The target is the atypical PilZ domain-containing cyclic di-GMP receptor from Panacagrimonas perspica.

Target sequence: MGTMAMDDLPRDPFDALPHYAERLRAEFEPLPHAPDADTCAQLEHEASALLMSLLAIEENAVARSGDDETESGPEFQRLERKLDLVLELLSARLFEASAPSERNVQMSAAGARWALGGSAPAPGSAGIVSIYVHRLLPRALRLPAEVLHDEAGWLRLRFLEVGEACRELLVRHVFQQHRRHLAGTRRAQRTP

Starting minibinder sequence: MSKKLSEKEYELYYKVFKEFVYEEAEEEGKTPEEIHDIYLKHMLENGNISEELFEDFLERFKN

Predicted starting complex, target first:
């Protein structure tokens, strides 16, 4: 334990890391035992695949916004909007009543947290966190996680058994969300 | 829980941040320095980055 100064210490590990806040569907399923190594490896593999797909989709959208608009820019943009509408309608059907509630999620490459209306599982409880990190995709980012010390009505989760490659994807995901926000601000400032 | 990021973690976060800064600068027709400051200010003002990491990013960008 390093030197404690009242205002100089991070309040928790998430405050020391870049993170974002978004209203996302999320849940945590506590388990009687921490997931075994095979389960953790499978979850990490699936999480990495999802993150790679999302980053590829988001990179294409940014690249398209910077393209020359003389060729098929307007027609391509119209096609993208139609595709988004189709995905929105499909997501509504797939997010039926069984989908978890929306929460004000704070997420970093190391974990996630959100407010609870009730008591949290005991600190050290292990389980699986599921976070729907993209509005149009009815597929959750799922990782093994453990409950950190409870702070007054918050669920605070640390991701478990995340390898370096998956960690990099999580970091990229975090900054991509900030890029998306700044792109929205940039567009507003550019409109006369 | 560590109070301080490892050097490897600092390197990873900055690598990814620098990539986004250069991509955004190209798209906006602005300097990387200008975009770098916009991103950091945005995150700091919203409480999405610690002061320690903010200072580390500033120092790394000078090089």
């Amino acid at each position: 334990m390093g030197t404690m100064a009242m205002d100089d210490l991070p309040r928790d590990p998430f405050d020391a890391l870049p993170h974002y806040a978004e209203r996302l569907r999320a849940e945590f399923e506590p388990l009687p035992h921490a997931p075994d190594a095979d389960t953790c490896a499978q979850l990490e593999h699936e999480a990495s695949a999802l993150l790679m797909s999302l980053l590829a989709i988001e990179e294409n959208a940014v690249a398209r916004s910077g393209d020359d608009e003389t060729e098929s820019g307007p027609e391509f943009q119209r096609l993208e909007r139609k595709l988004d509408l189709v995905l929105e309608l499909l997501s509504a059907r797939l997010f039926e009543a069984s989908a978890p509630s929306e929460r004000n999620v704070q997420m970093s490459a190391a974990g996630a947290r959100w407010a609870l209306g009730g008591s949290a599982p005991a600190p050290g409880s292990a389980g699986i966190v599921s976070i729907y990190v993209h509005r149009l995709l009815p597929r959750a980012l799922r990782l093994p996680a453990e409950v950190l010390h409870d702070e007054a009505g918050w669920l605070r989760l640390r991701f478990l058994e995340v390898g370096e490659a998956c960690r990099e994807l999580l970091v990229r995901h975090v900054f991509q969300q900030h890029r998306r926000h700044l792109a929205g601000t940039r567009r507003a400032q550019r409109t006369p | 829980m560590s109070k301080k990021l490892s050097e490897k973690e600092y390197e990873l976060y900055y690598k990814v941040f620098k990539e986004f800064v250069y991509e955004e600068a190209e798209e906006e027709g602005k300097t990387p320095e200008e975009i770098h400051d916009i991103y950091l200010k945005h995150m700091l003002e919203n409480g999405n980055i610690s002061e320690e990491l903010f200072e580390d990013f500033l120092e790394r960008f000078k090089n």

Every structure and outcome here comes from computational prediction, and none from a binding measurement.

Would isoleucine in place of the binder's Asn48 help or hurt the predicted interaction? Neither, really. This loop asparagine lies against the target's His19 and His178, with a backbone hydrogen bond to His19. Isoleucine keeps His178 and finds Pro18, but both it and the binder's Gly47 let go of His19. New nonpolar contact may offset the lost bonds. The starting sequence remains the working design.

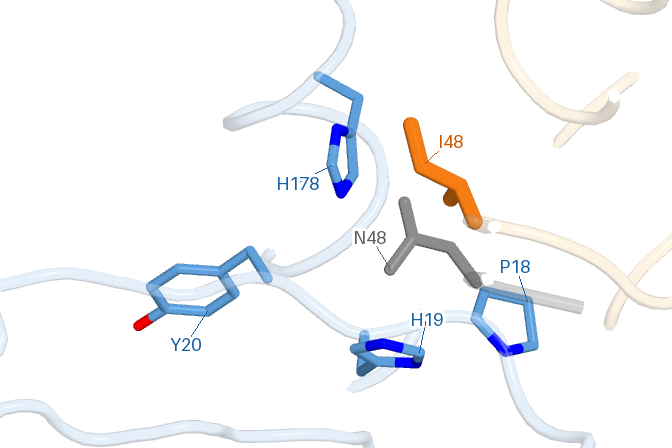
Isoleucine in place of Asn48 near the target's Pro18, His19 and His178, with the old side chain gray, the new one orange and target residues blue. Here and below, any dashes link polar atoms that lie close in one sampled model; some don't hold up in repeat predictions, and the text doesn't count them.

Does the binder lose predicted affinity with methionine in place of Lys15? No, affinity is preserved. The first helix gives up a salt bridge to the target's Glu168, and methionine finds no lasting partner. The binder's Glu24 also parts from the target's Arg186. Both charge pairs seem dispensable, but with nothing gained, lysine stays.

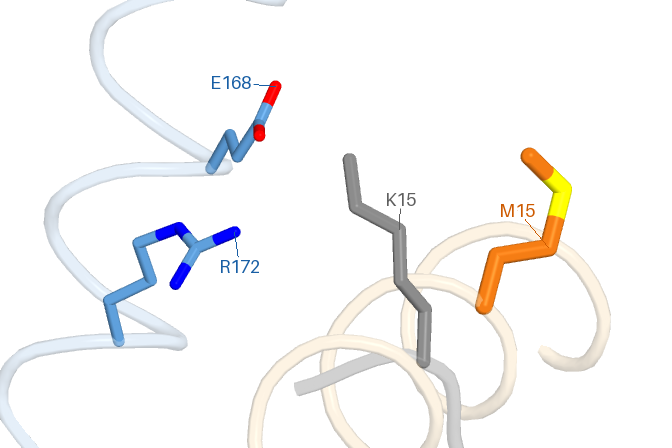
Methionine in place of Lys15, with the target's Glu168 and Arg172.

Is the binder improved by arginine in place of Met43? It appears not; predicted binding worsens. From the second helix, methionine rests on the target's Phe175 and His178, whereas arginine makes no stable contact. The binder's Phe20 also shifts from Phe175 and Gln176 to Leu182. A charged side chain probably suits this aromatic patch poorly, and methionine is kept.

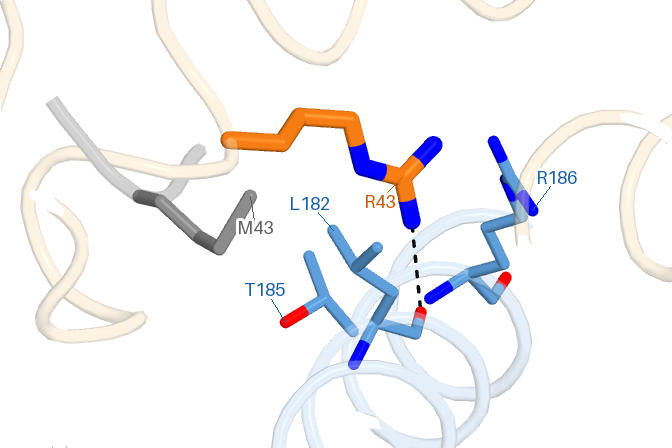
Arginine in place of Met43 near the target's Leu182, Thr185 and Arg186, with the old binder laid onto the new pose.

Would tyrosine in place of Phe57 help or hurt? Help, the prediction says. Phenylalanine, in the third helix, only grazes the target's Phe175, while tyrosine settles against Pro18. Aromatic rings pack well on proline, which may explain the gain, even as the binder's Leu12 loses touch with the target's Arg167 and Val171. Tyr57 enters the working design.

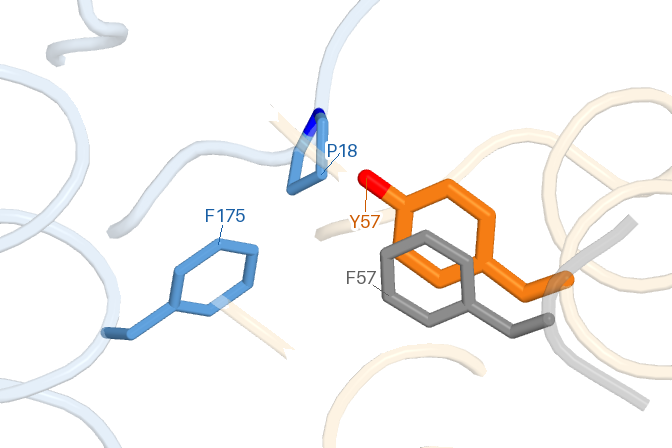
Tyrosine in place of Phe57, with the target's Pro18 and Phe175.

Does the variant with glutamate in place of Ser50 lose affinity? Yes, affinity is predicted to fall. The loop serine hydrogen-bonds to the backbone of the target's Asp15. Glutamate loses that bond and brings its negative charge up against the aspartate, so repulsion is a likely cause. Serine stays.

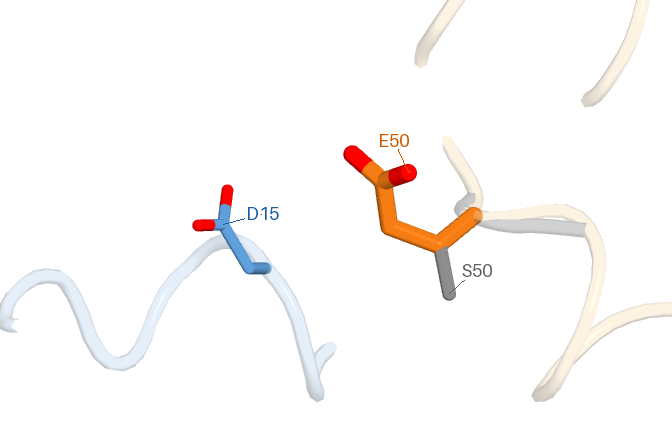
Glutamate in place of Ser50, with the target's Asp15.

Is the design improved by methionine in place of Phe17? It appears not; the predicted result hardly changes. Either side chain reaches from the first helix to the target's Phe175, suggesting that nonpolar bulk serves here without a ring. Elsewhere, the binder's Lys3 pairs with Asp15 and its Leu12 regains Arg167 and Val171, to no clear benefit. The substitution is dropped.

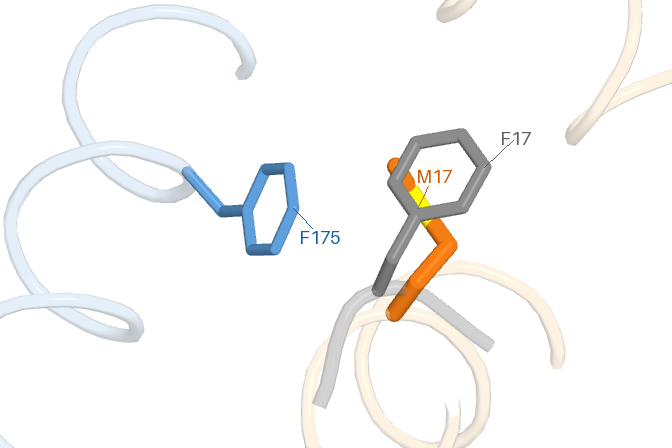
Methionine in place of Phe17, with the target's Phe175.

Would tyrosine in place of Glu19 help or hurt? Hurt, and by a large predicted margin. This first-helix glutamate forms a salt bridge with the target's Arg172, and tyrosine offers no sustained contact in return. The binder's His42 also loses its hydrogen bond and packing with the target's His178. The bridge may help seat the whole binder, and Glu19 remains.

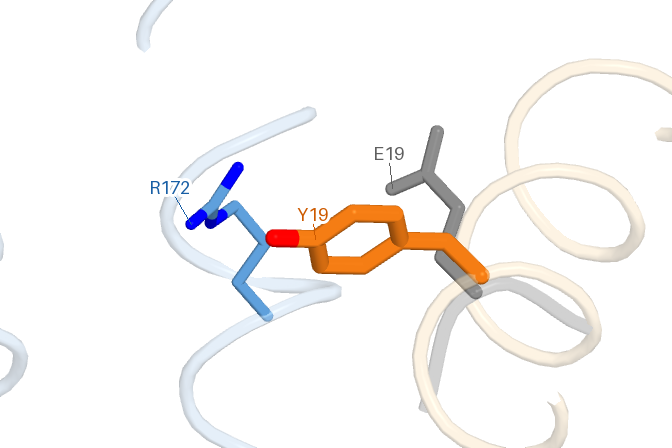
Tyrosine in place of Glu19, with the target's Arg172.

Does aspartate in place of Gly47 cost the binder affinity? No, modelled affinity holds level. This loop position hydrogen-bonds to the target's His19 through its backbone, which aspartate does too. The added side chain seems to contribute little, so glycine is retained.

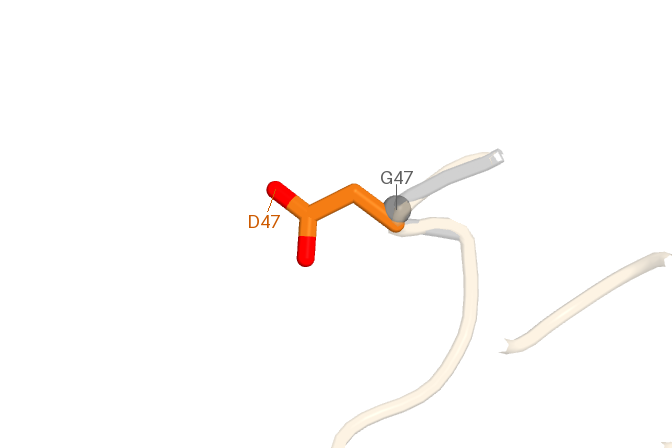
Aspartate in place of Gly47, with no target residue close enough to draw.

Is the working design, now carrying Tyr57, improved by isoleucine in place of Asn48? It appears not; predicted binding worsens sharply. The hydrogen bonds and packing with the target's His19 disappear, leaving only His178, and the binder's Leu53 comes off Leu17. Unlike in the first step, isoleucine gains nothing from Pro18, perhaps because Tyr57 now rests there. A substitution tolerated in one background can be costly in another. Asparagine stays.

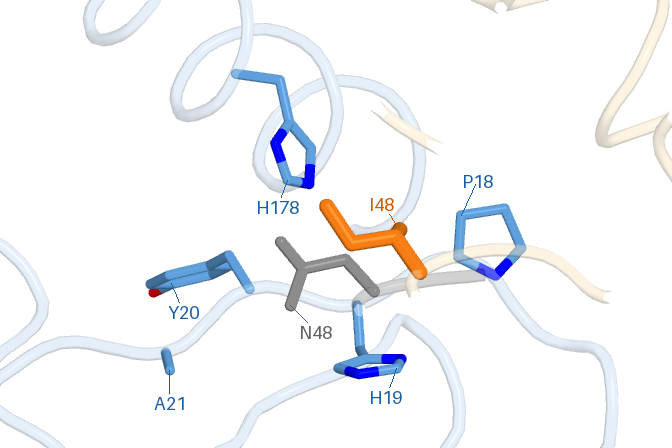
Isoleucine in place of Asn48, with the target's Pro18, His19, Tyr20, Ala21 and His178.

Would methionine in place of Ile49 help or hurt? Help, according to the prediction. Isoleucine, in the same loop, only brushes the target's His19, and methionine brushes both His19 and Pro18. Its longer, flexible chain may fit better, though such light contacts do not fully explain the gain. Met49 is carried forward.

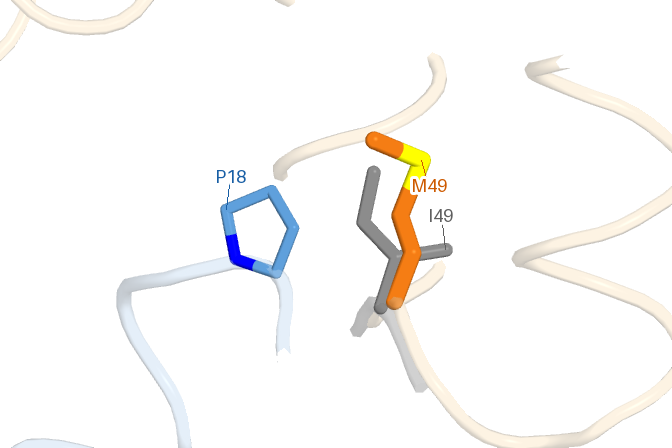
Methionine in place of Ile49, with the target's Pro18.

Does the variant with glutamate in place of Lys3 lose affinity? No, it is expected to bind about as well. Lysine, in the binder's N-terminal tail, has no regular partner, while glutamate lies against the target's Arg11. The charges are complementary, but no salt bridge forms, and the working design is unchanged.

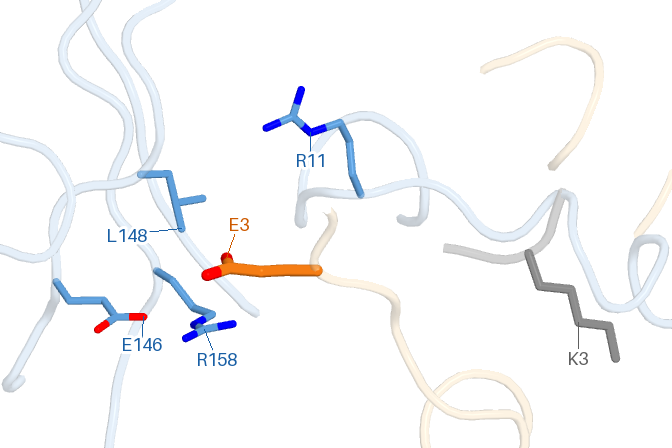
Glutamate in place of Lys3 near the target's Arg11, Glu146, Leu148 and Arg158, with the old binder laid onto the new pose.

Is the binder improved by leucine in place of Met1? It appears not; the prediction barely moves. Neither residue holds on to the target from the tip of the tail. Elsewhere, the binder's Tyr13 gains the target's Arg167 and its Ser50 loses the bond to Asp15, with no net effect. Met1 remains.

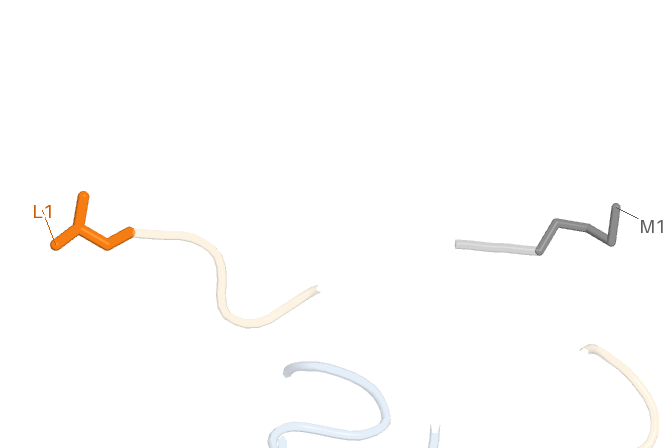
Leucine in place of Met1, with the old binder laid onto the new pose and no target residue close enough to draw.

Would methionine in place of Tyr39 help or hurt? Hurt, in the prediction. From the second helix, tyrosine spans the target's His178, Arg179 and Leu182, while methionine reaches only Leu182. A broad ring can lie along histidine and arginine side chains, and a slim chain seems a poor replacement. Tyrosine is kept.

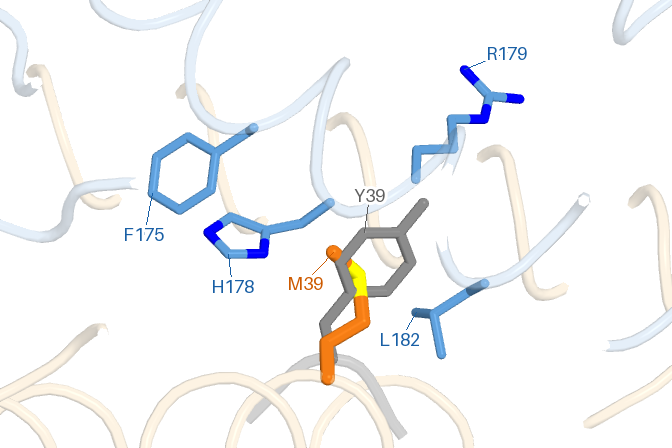
Methionine in place of Tyr39, with the target's Phe175, His178, Arg179 and Leu182.

Does the binder lose affinity with tyrosine in place of Leu5? Yes, predicted affinity drops. Both residues touch the target's Ala16 and Leu17 from the tail, so the contacts do not explain the loss. The larger, partly polar ring may fit this nonpolar spot less well. Leucine stays.

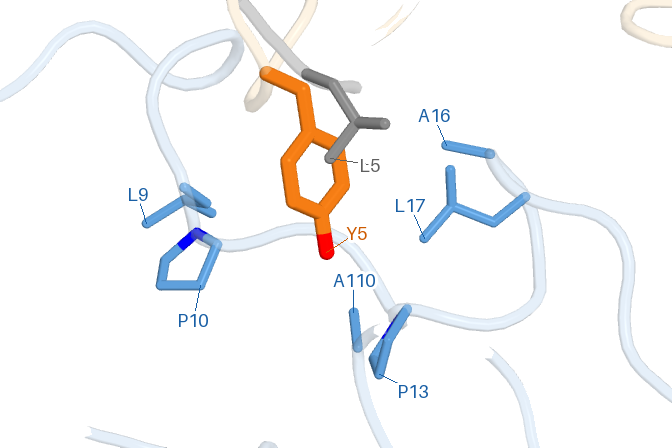
Tyrosine in place of Leu5, with target residues including Pro13, Ala16 and Leu17.

Is the design improved by phenylalanine in place of Leu12? It appears so, in the model. In the working design this first-helix leucine touches only the target's Glu168, whereas phenylalanine covers Glu164, Arg167 and Glu168. Charged residues have nonpolar stems, and the wider ring probably profits from lying across them. The binder's Tyr13 gains Arg167 and its Ser50 loses the Asp15 bond, but both shifts also came with leucine at position 1 and brought no net gain. Phe12 is adopted.

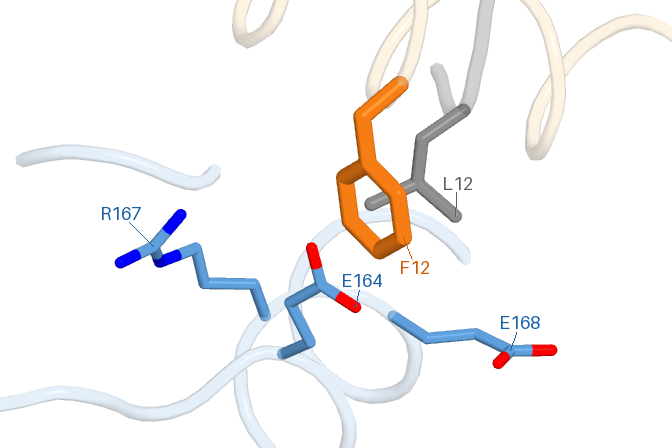
Phenylalanine in place of Leu12, with the target's Glu164, Arg167 and Glu168.

Would tyrosine in place of Phe20 help or hurt? Neither, as far as the prediction can tell. The first-helix ring stays on the target's Phe175, trading Arg179 for Arg172 and Gln176 and adding a hydrogen bond to Gln176. The exchange seems even, so phenylalanine remains.

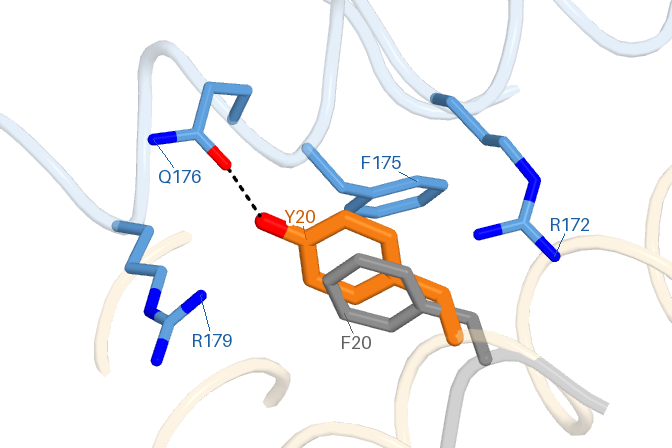
Tyrosine in place of Phe20, with the target's Arg172, Phe175, Gln176 and Arg179.

Does the variant with aspartate in place of Tyr39 lose affinity? Yes, and the predicted loss is large. Aspartate gives up the target's His178 and Arg179 and scarcely reaches Leu182, while the binder's Met43 slips off Pro18. A negative charge might look suited to Arg179, but this side chain is probably too short to pair with it or cover the surface. Tyrosine stays.

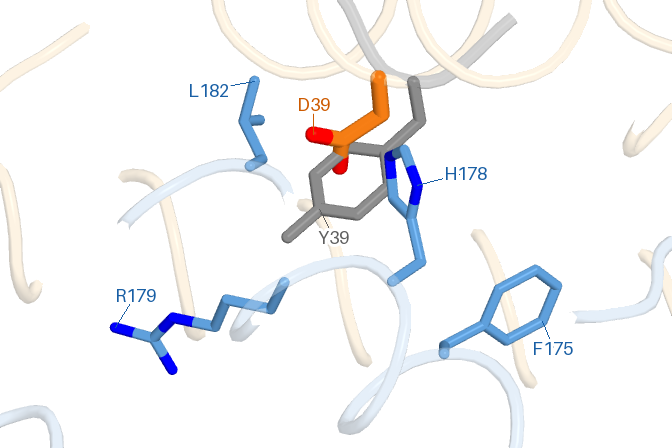
Aspartate in place of Tyr39, with the target's Phe175, His178, Arg179 and Leu182.

Is the binder improved by asparagine in place of Tyr39? It appears not; predicted binding is far weaker. Only the target's Leu182 stays in contact. The binder's Glu24 loses its bridge to Arg179 and His42 its bond to His178, though Glu28 picks up Arg186. Since neutral asparagine also fares badly, the missing ring probably matters more than charge, and the substitution is set aside.

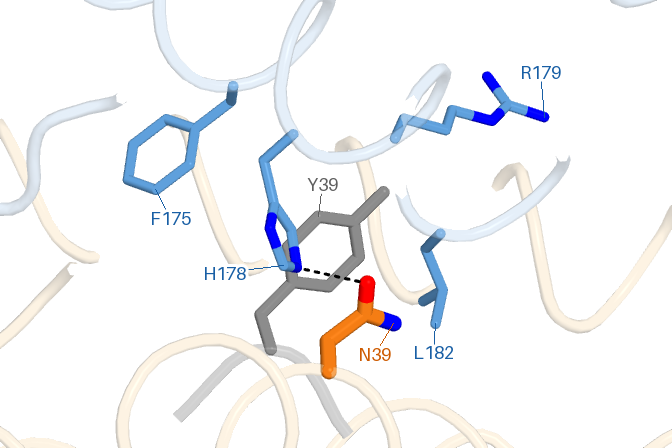
Asparagine in place of Tyr39, with the target's Phe175, His178, Arg179 and Leu182.

The best design overall carries Phe12, Met49 and Tyr57. It is predicted to bind far better than the starting sequence, with a confidently modelled interface.

Final sequence: MSKKLSEKEYEFYYKVFKEFVYEEAEEEGKTPEEIHDIYLKHMLENGNMSEELFEDYLERFKN

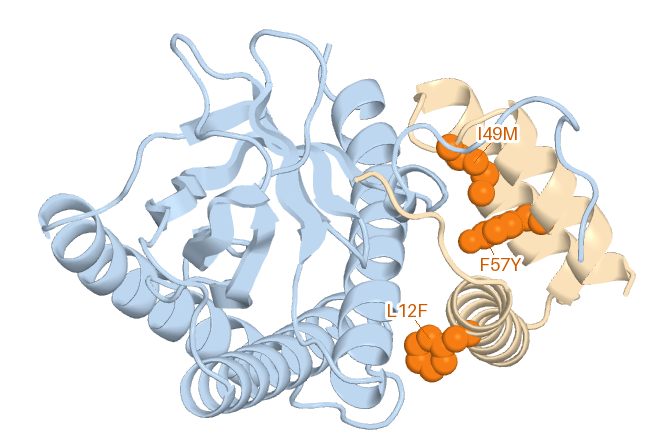
The final complex, with the target pale blue, the binder pale orange and the side chains that differ from the start as orange spheres.

What, then, does this target want from a binder? Along its helix from Glu164 to Leu182, the predictions favor broad, mostly nonpolar side chains. The binder's Phe12 covers the stems of Glu164, Arg167 and Glu168, its Phe17, Phe20 and Met43 gather on Phe175, and its Tyr39 spans His178, Arg179 and Leu182. Methionine is tolerated at 17 and tyrosine at 20. Among polar contacts, the predictions favor Glu19 paired with the target's Arg172, and designs in which His42 keeps its bond to His178.

On the target's stretch from Ala16 to His19, they favor the binder's Leu5 against Ala16 and Leu17, Met49 and Tyr57 against Pro18, and Asn48 hydrogen-bonded to His19. Binder positions 1, 3, 15 and 47 seem indifferent to the substitutions tried. The predictions argue against smaller, ringless residues at 39, arginine at 43, tyrosine at 5 or 19, a negative charge at 50 beside the target's Asp15, and isoleucine at 48 once Tyr57 is present.